# Side chains at the interface of a minibinder and MmcQ

The target is the bacterial protein MmcQ.

Target sequence: MDKTALFTWLDQRFSTKPEYLFKKHPEYAVFRHLKNKKWYALYMEVYPSVFNIDKQETWPILNVKLNPELIELLRLQPGYYPAYHMNKNYWLSIHLTAITLEELIPLIEESYYLTMEKRKK

Starting binder sequence: NNGAGDVTPEEFVELIEHAMRLLSRLFNLLKRIKEPVEANPSEKSVKRARRIIKKIAKFGVKVLKAAANGEAIEADEEHTDKQQRERVENQ

Every structure and effect described here is computed, not measured.

## Helix 1 of the binder

The first design puts P36Q into helix 1 of the starting binder, where Pro36 has no steady contact with the target. Is this mutation likely to hurt the interaction?

Result: No, it is predicted to help greatly, and this design becomes the baseline. Gln36 hydrogen bonds to target Gln77, and binder Arg32 gains a hydrogen bond to the backbone of target Pro78. Binder Arg25 trades its hydrogen bond to target Tyr80 and its packing against Glu103 for contact with Pro106, while binder Ala75 leaves target Leu114. Glutamine offers an amide that proline lacks, and removing proline may also let the helix settle better.

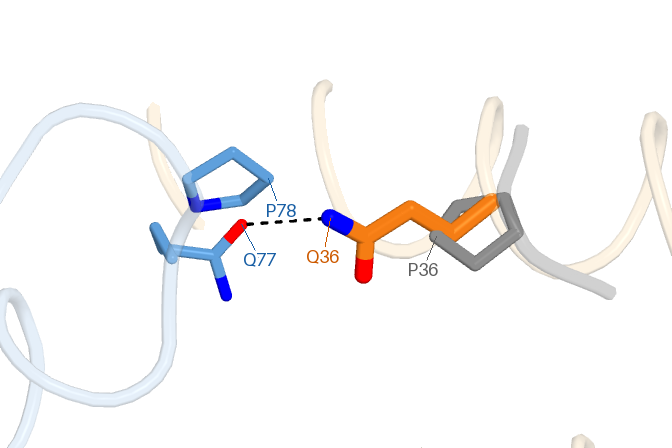
P36Q beside target Gln77 and Pro78, with the earlier binder laid onto the new pose, the old side chain gray, the new one orange and the target residues blue. These views use one predicted model apiece and draw its polar contacts as dashes; a bond that most other predictions lack is treated as absent in the text.

With Gln36 carried forward, R25I replaces a helix 1 arginine that lies against target Pro106 and Leu107. Would skipping this mutation mean missing a better binder?

Result: Yes, predicted binding is far better, and the baseline now carries both P36Q and R25I. Ile25 nestles among target Leu70, Pro106 and Leu107, and binder Arg21 gains packing against target Pro106, Glu109 and Glu110. Some contacts go, including the salt bridge from binder Lys55 to target Glu72. The likely explanation is that this nonpolar patch suits a compact hydrocarbon side chain better than a long, charged one.

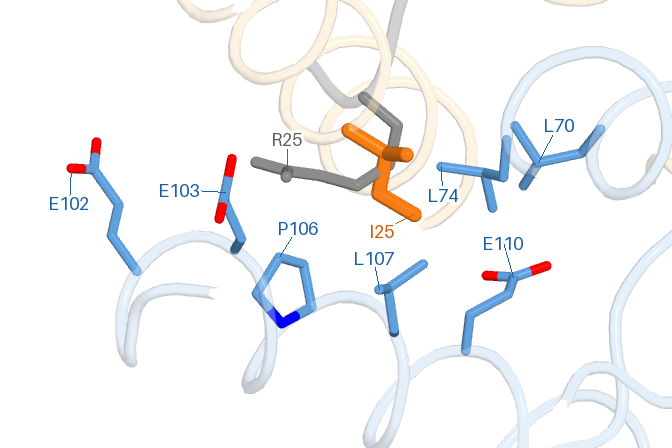
R25I among target Leu70, Leu74, Glu103, Pro106 and Leu107.

E14N changes a helix 1 glutamate that forms a salt bridge with target Arg119. How does this affect recognition of the target?

Result: Predicted recognition looks essentially the same, so the baseline stands. Asn14 has no lasting target contact. The lost salt bridge may be worth little because water competes for both charges.

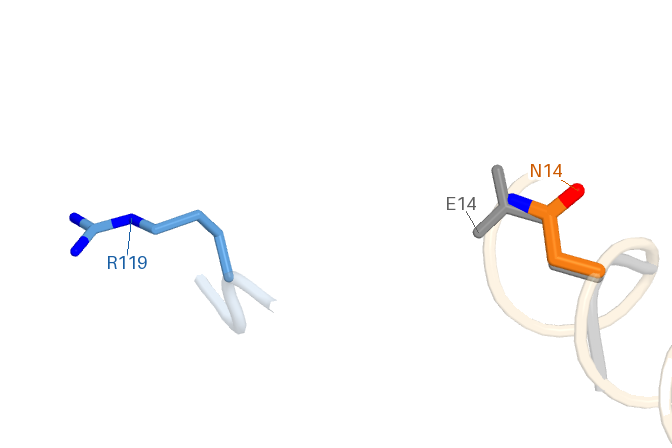
E14N shown with target Arg119.

## The binder's loop and the target's nonpolar patch

E74D shortens a residue in the loop between binder helices 2 and 3, where the backbone of Glu74 hydrogen bonds to target Asn67. Is it a gain, a loss or a wash?

Result: A predicted wash, and Glu74 stays. Asp74 makes the same bond, which presumably cares little about side chain length because it comes from the backbone.

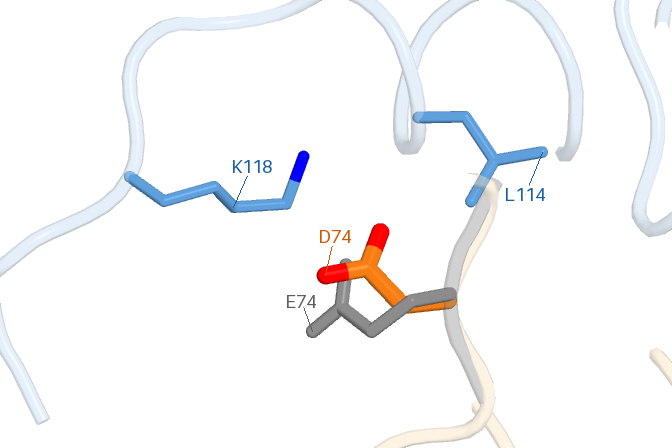
E74D shown with target Leu114 and Lys118.

In the same loop, A72L enlarges an alanine that only grazes target Tyr113. Which label fits: beneficial, detrimental or neutral?

Result: Neutral in the prediction, so the mutation is not kept. Leu72 also just brushes the tyrosine, suggesting that the extra bulk finds no surface to fit against.

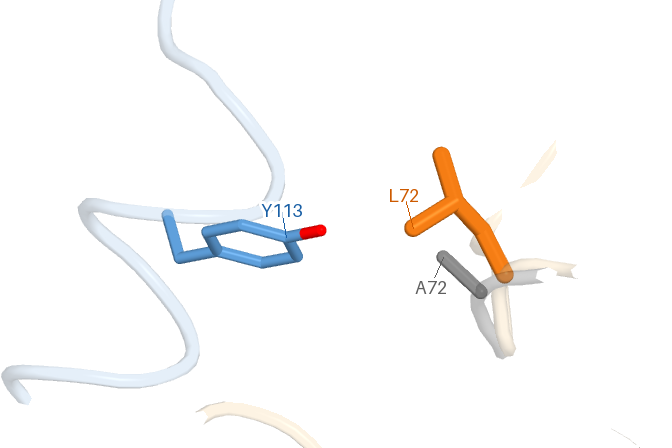
A72L beside target Tyr113.

Back on helix 1, I25N replaces the isoleucine that touches target Leu70, Pro106 and Leu107. What do you predict for target engagement?

Result: Engagement is predicted to be weaker, and the baseline keeps Ile25. Asn25 reaches the same target residues, although binder Lys62 loses its packing against target Glu69. Asparagine is close to isoleucine in size, so polarity is the likely problem: its amide would give up water for nonpolar neighbours. A preference for hydrocarbon here would explain why isoleucine outranks both asparagine and arginine.

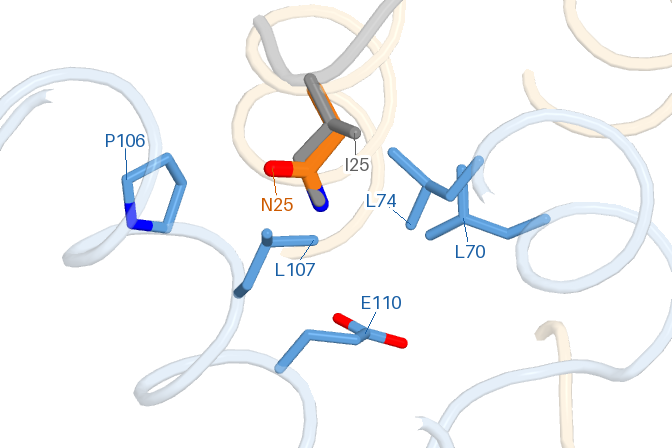
I25N among target Leu70, Leu74, Pro106, Leu107 and Glu110.

## Helix 3 and the loop leading into it

Q84L alters binder helix 3, where Gln84 rests against target Trp39. Is the interaction likely to suffer?

Result: No, it is predicted to stay about the same, and the baseline is unchanged. Leu84 keeps the tryptophan contact and adds target Met86. Leucine suits these nonpolar neighbours, and the contacts do not explain why no benefit follows.

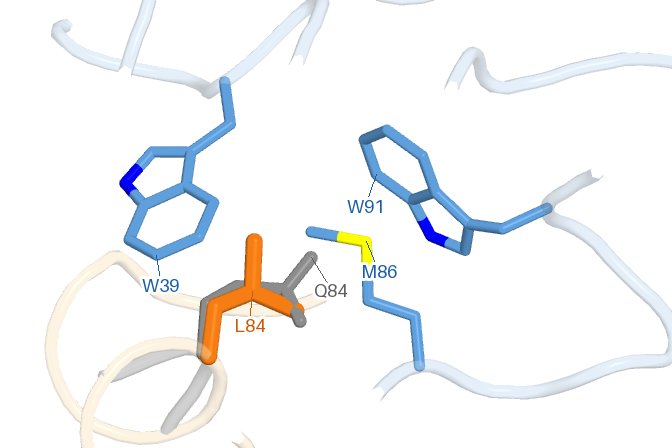
Q84L with target Trp39, Met86 and Trp91.

E77D trims a loop residue of the binder. Glu77 hydrogen bonds to target Asn87 and Trp91, lies against Asn87 and Tyr90, and bonds through its own backbone to target Lys65. Would leaving this mutation out mean overlooking a better binder?

Result: No, modelled binding is about the same, and Glu77 remains. Asp77 holds on to target Lys65 and Tyr90 but loses Asn87 and Trp91, probably for lack of reach. The lost hydrogen bonds may do little more than replace bonds to water.

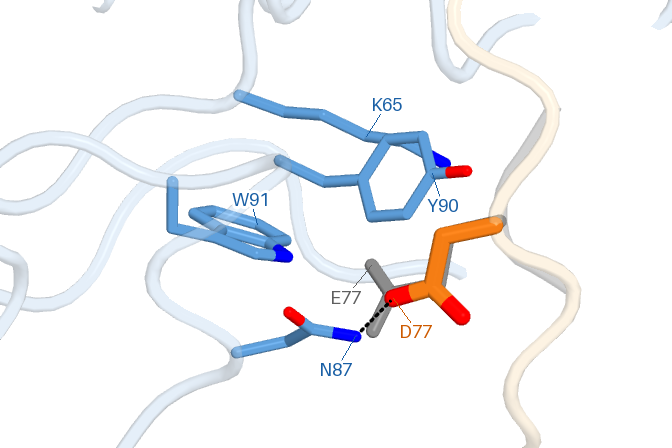
E77D with target Lys65, Asn87, Tyr90 and Trp91.

Next along the loop, E78Q removes the charge from a glutamate that forms a salt bridge with target Lys38. What happens to recognition of the target?

Result: Computed recognition is essentially unchanged, and the mutation is set aside. Gln78 hydrogen bonds to the same lysine, so a neutral polar partner seems to serve as well as a charged one.

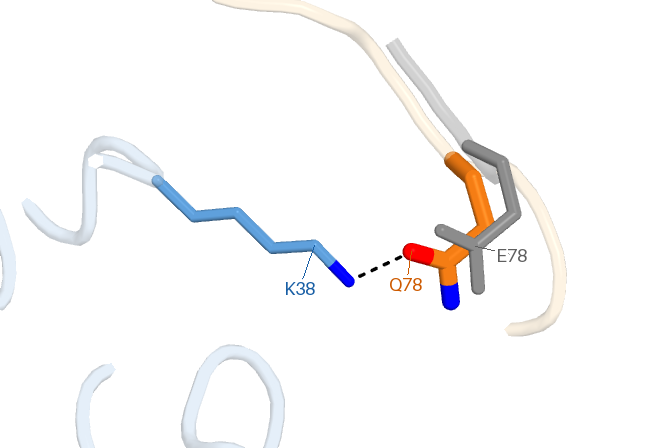
E78Q beside target Lys38.

## Helices 1 and 2

R21G removes a side chain from binder helix 1. Arg21 lies across target Pro106, Glu109, Glu110 and Tyr113 and forms a salt bridge with Glu110. Gain, loss or wash?

Result: A wash, by prediction, and the baseline keeps Arg21. Gly21 has only a glancing contact with target Pro106, while binder His18 gains packing against target Glu110. That may compensate in part, but the contacts do not fully explain the tolerance.

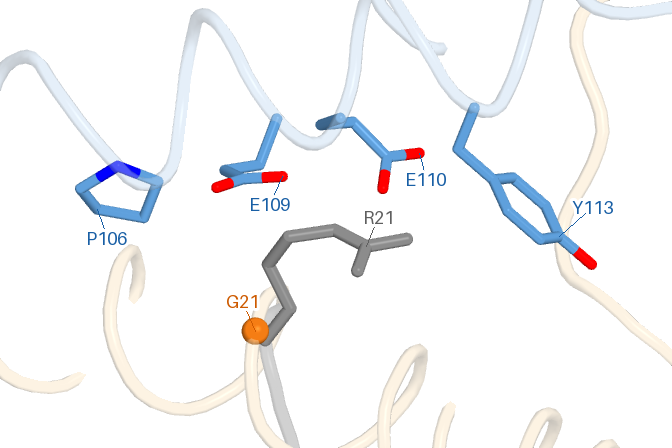
R21G with target Pro106, Glu109, Glu110 and Tyr113.

On binder helix 2, I56L reshapes a side chain that just reaches target Leu73. Would you call it beneficial, detrimental or neutral?

Result: The predicted effect is neutral, so Ile56 stays. Leu56 sits more fully against target Leu73, and binder Ile52 meets target Leu76. The Ile52 contact also appears with several unrelated mutations, including I25N, so it probably reflects small shifts in pose. Either hydrophobic isomer seems adequate at position 56.

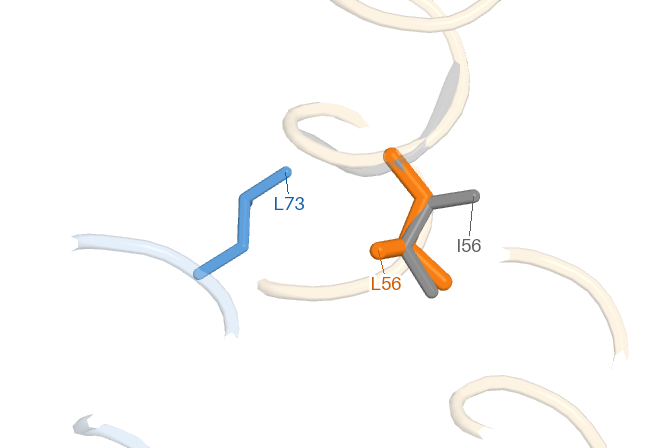
I56L beside target Leu73.

## The end of helix 3

V88S puts a small polar residue in place of a binder valine surrounded by target Phe22, Tyr28, Trp39 and His85. What consequence do you expect for engagement?

Result: Predicted engagement hardly changes, and the baseline holds. Ser88 makes no steady target contact. In the binder's loop, Glu77 loses target Lys65 and Asn87, while Asp76 gains target Tyr90. Valine looks the better match for an aromatic cluster, and these contacts leave the even outcome unexplained.

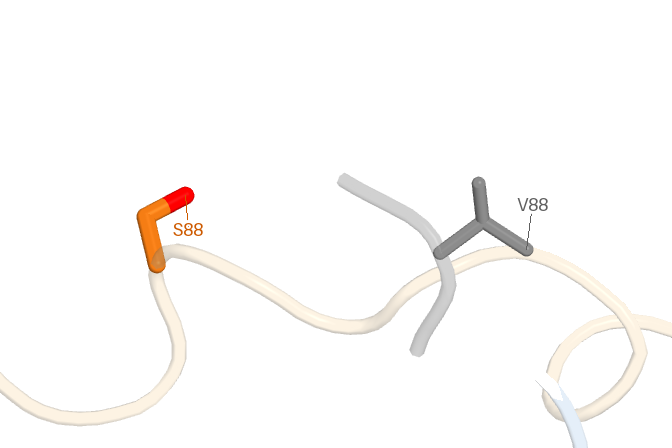
V88S with the earlier binder laid onto the new pose and no target residue near enough to draw.

R87N shortens the neighbouring binder residue, an arginine that leans on target His85 and Met86. Is this likely to harm the interaction?

Result: No, the modelled interaction stays much the same, and Arg87 is retained. Asn87 only skims target His85, which suggests that the arginine's packing contributes little.

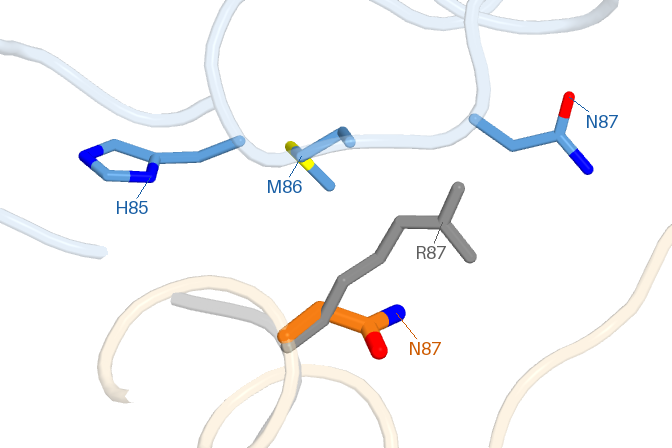
R87N with target His85, Met86 and Asn87.

## Around target Glu110 and Tyr113

H18L replaces a histidine on binder helix 1 that hydrogen bonds to target Glu110 and sits against Tyr113. Would passing over this mutation mean losing a better binder?

Result: No, it is expected to bind about as well, and His18 stays. Leu18 keeps the tyrosine contact without the hydrogen bond, and binder Arg21 loses its own contact with that ring. The bond appears dispensable, perhaps because leucine covers the tyrosine adequately.

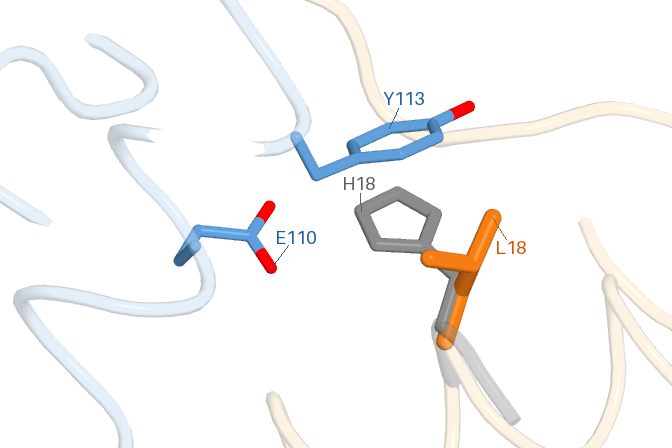
H18L beside target Glu110 and Tyr113.

R21N returns to the binder arginine that spans target Pro106, Glu109, Glu110 and Tyr113, pairing its charge with Glu110. How does recognition fare with asparagine there?

Result: It looks essentially the same in the prediction, so the baseline stands. Asn21 touches target Pro106 and hydrogen bonds to its backbone. Since glycine also does about as well, this position probably depends little on any particular side chain.

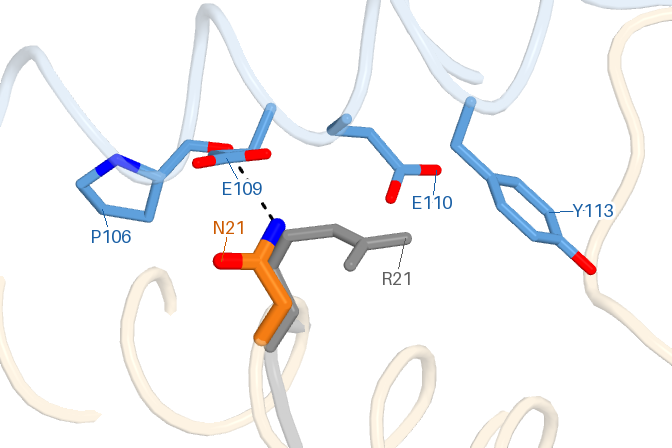
R21N with target Pro106, Glu109, Glu110 and Tyr113.

## Around target Trp39 and Leu74

On binder helix 3, R85G strips away a side chain that contacts target Leu21 and Trp39. Does that make for a gain, a loss or a wash?

Result: A computed wash, and the mutation is not carried forward. Gly85 is only faintly in contact with target Phe22 and Trp39. Binder Asp81 loses its hydrogen bond to target Trp39, and binder Glu77 parts from target Asn87. As with the other helix 3 mutations, the individual contacts seem to count for little.

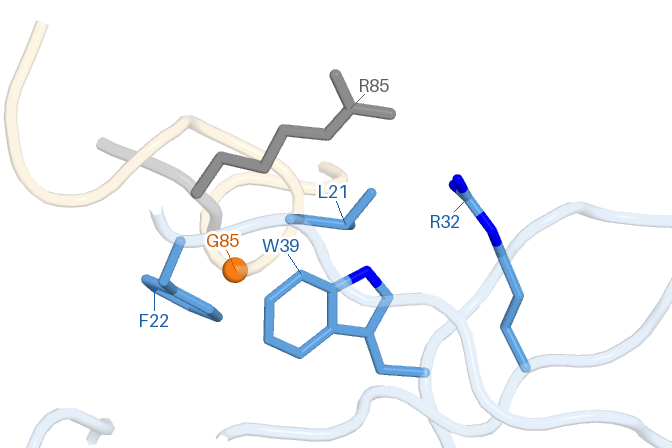
R85G with target Leu21, Phe22, Arg32 and Trp39.

L29V shrinks a leucine on binder helix 1 that rests against target Leu74. Is the best label beneficial, detrimental or neutral?

Result: Neutral, according to the prediction, and Leu29 stays. Val29 meets target Leu73 and Gln77 instead, so one set of packing contacts plausibly substitutes for another.

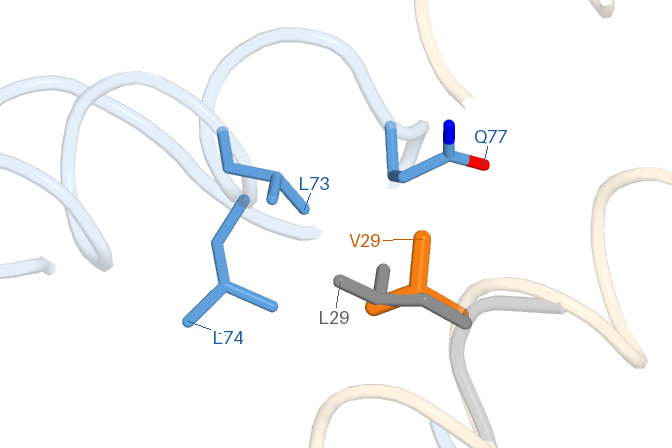
L29V with target Leu73, Leu74 and Gln77.

## What MmcQ wants from a binder

The best design overall carries P36Q and R25I. It ranks far above the starting binder, and its interface is predicted with confidence.

Its sequence: NNGAGDVTPEEFVELIEHAMRLLSILFNLLKRIKEQVEANPSEKSVKRARRIIKKIAKFGVKVLKAAANGEAIEADEEHTDKQQRERVENQ

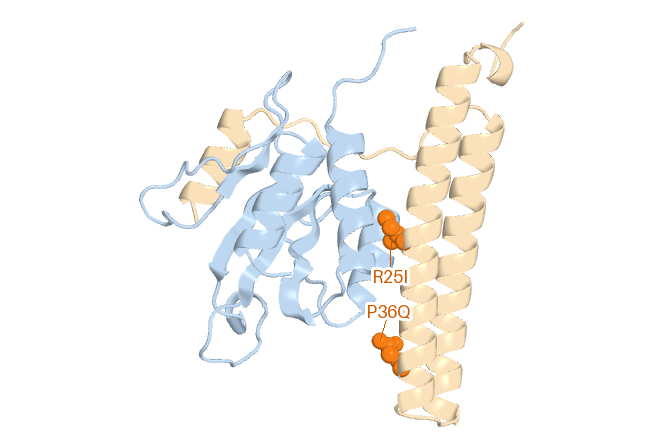
The whole final complex, with the target pale blue, the binder pale orange and the mutated side chains Ile25 and Gln36 as orange spheres.

The predictions point most clearly to two positions on binder helix 1. At position 25 they favor a hydrophobic side chain, such as isoleucine, against target Leu70, Pro106 and Leu107. At position 36 they favor glutamine near target Gln77, although its hydrogen bond cannot be separated from the effect of removing proline.

The rest of the modelled interface is broad. Binder Phe59 lies against target Asn67, Glu69, Leu70 and Leu73, and binder Asp81 forms a salt bridge with target Arg32, but neither position is varied, so their importance is unknown. The tested positions in the loop and helix 3 accept substitution, as do binder positions 14, 18, 21, 29 and 56. Each is changed alone, which does not show that their contacts could all be lost together.

The predictions therefore favor keeping Ile25 and Gln36, and avoiding a charged or polar side chain at position 25 or proline at position 36. They give no reward for simply adding leucine at binder positions 18, 72 or 84.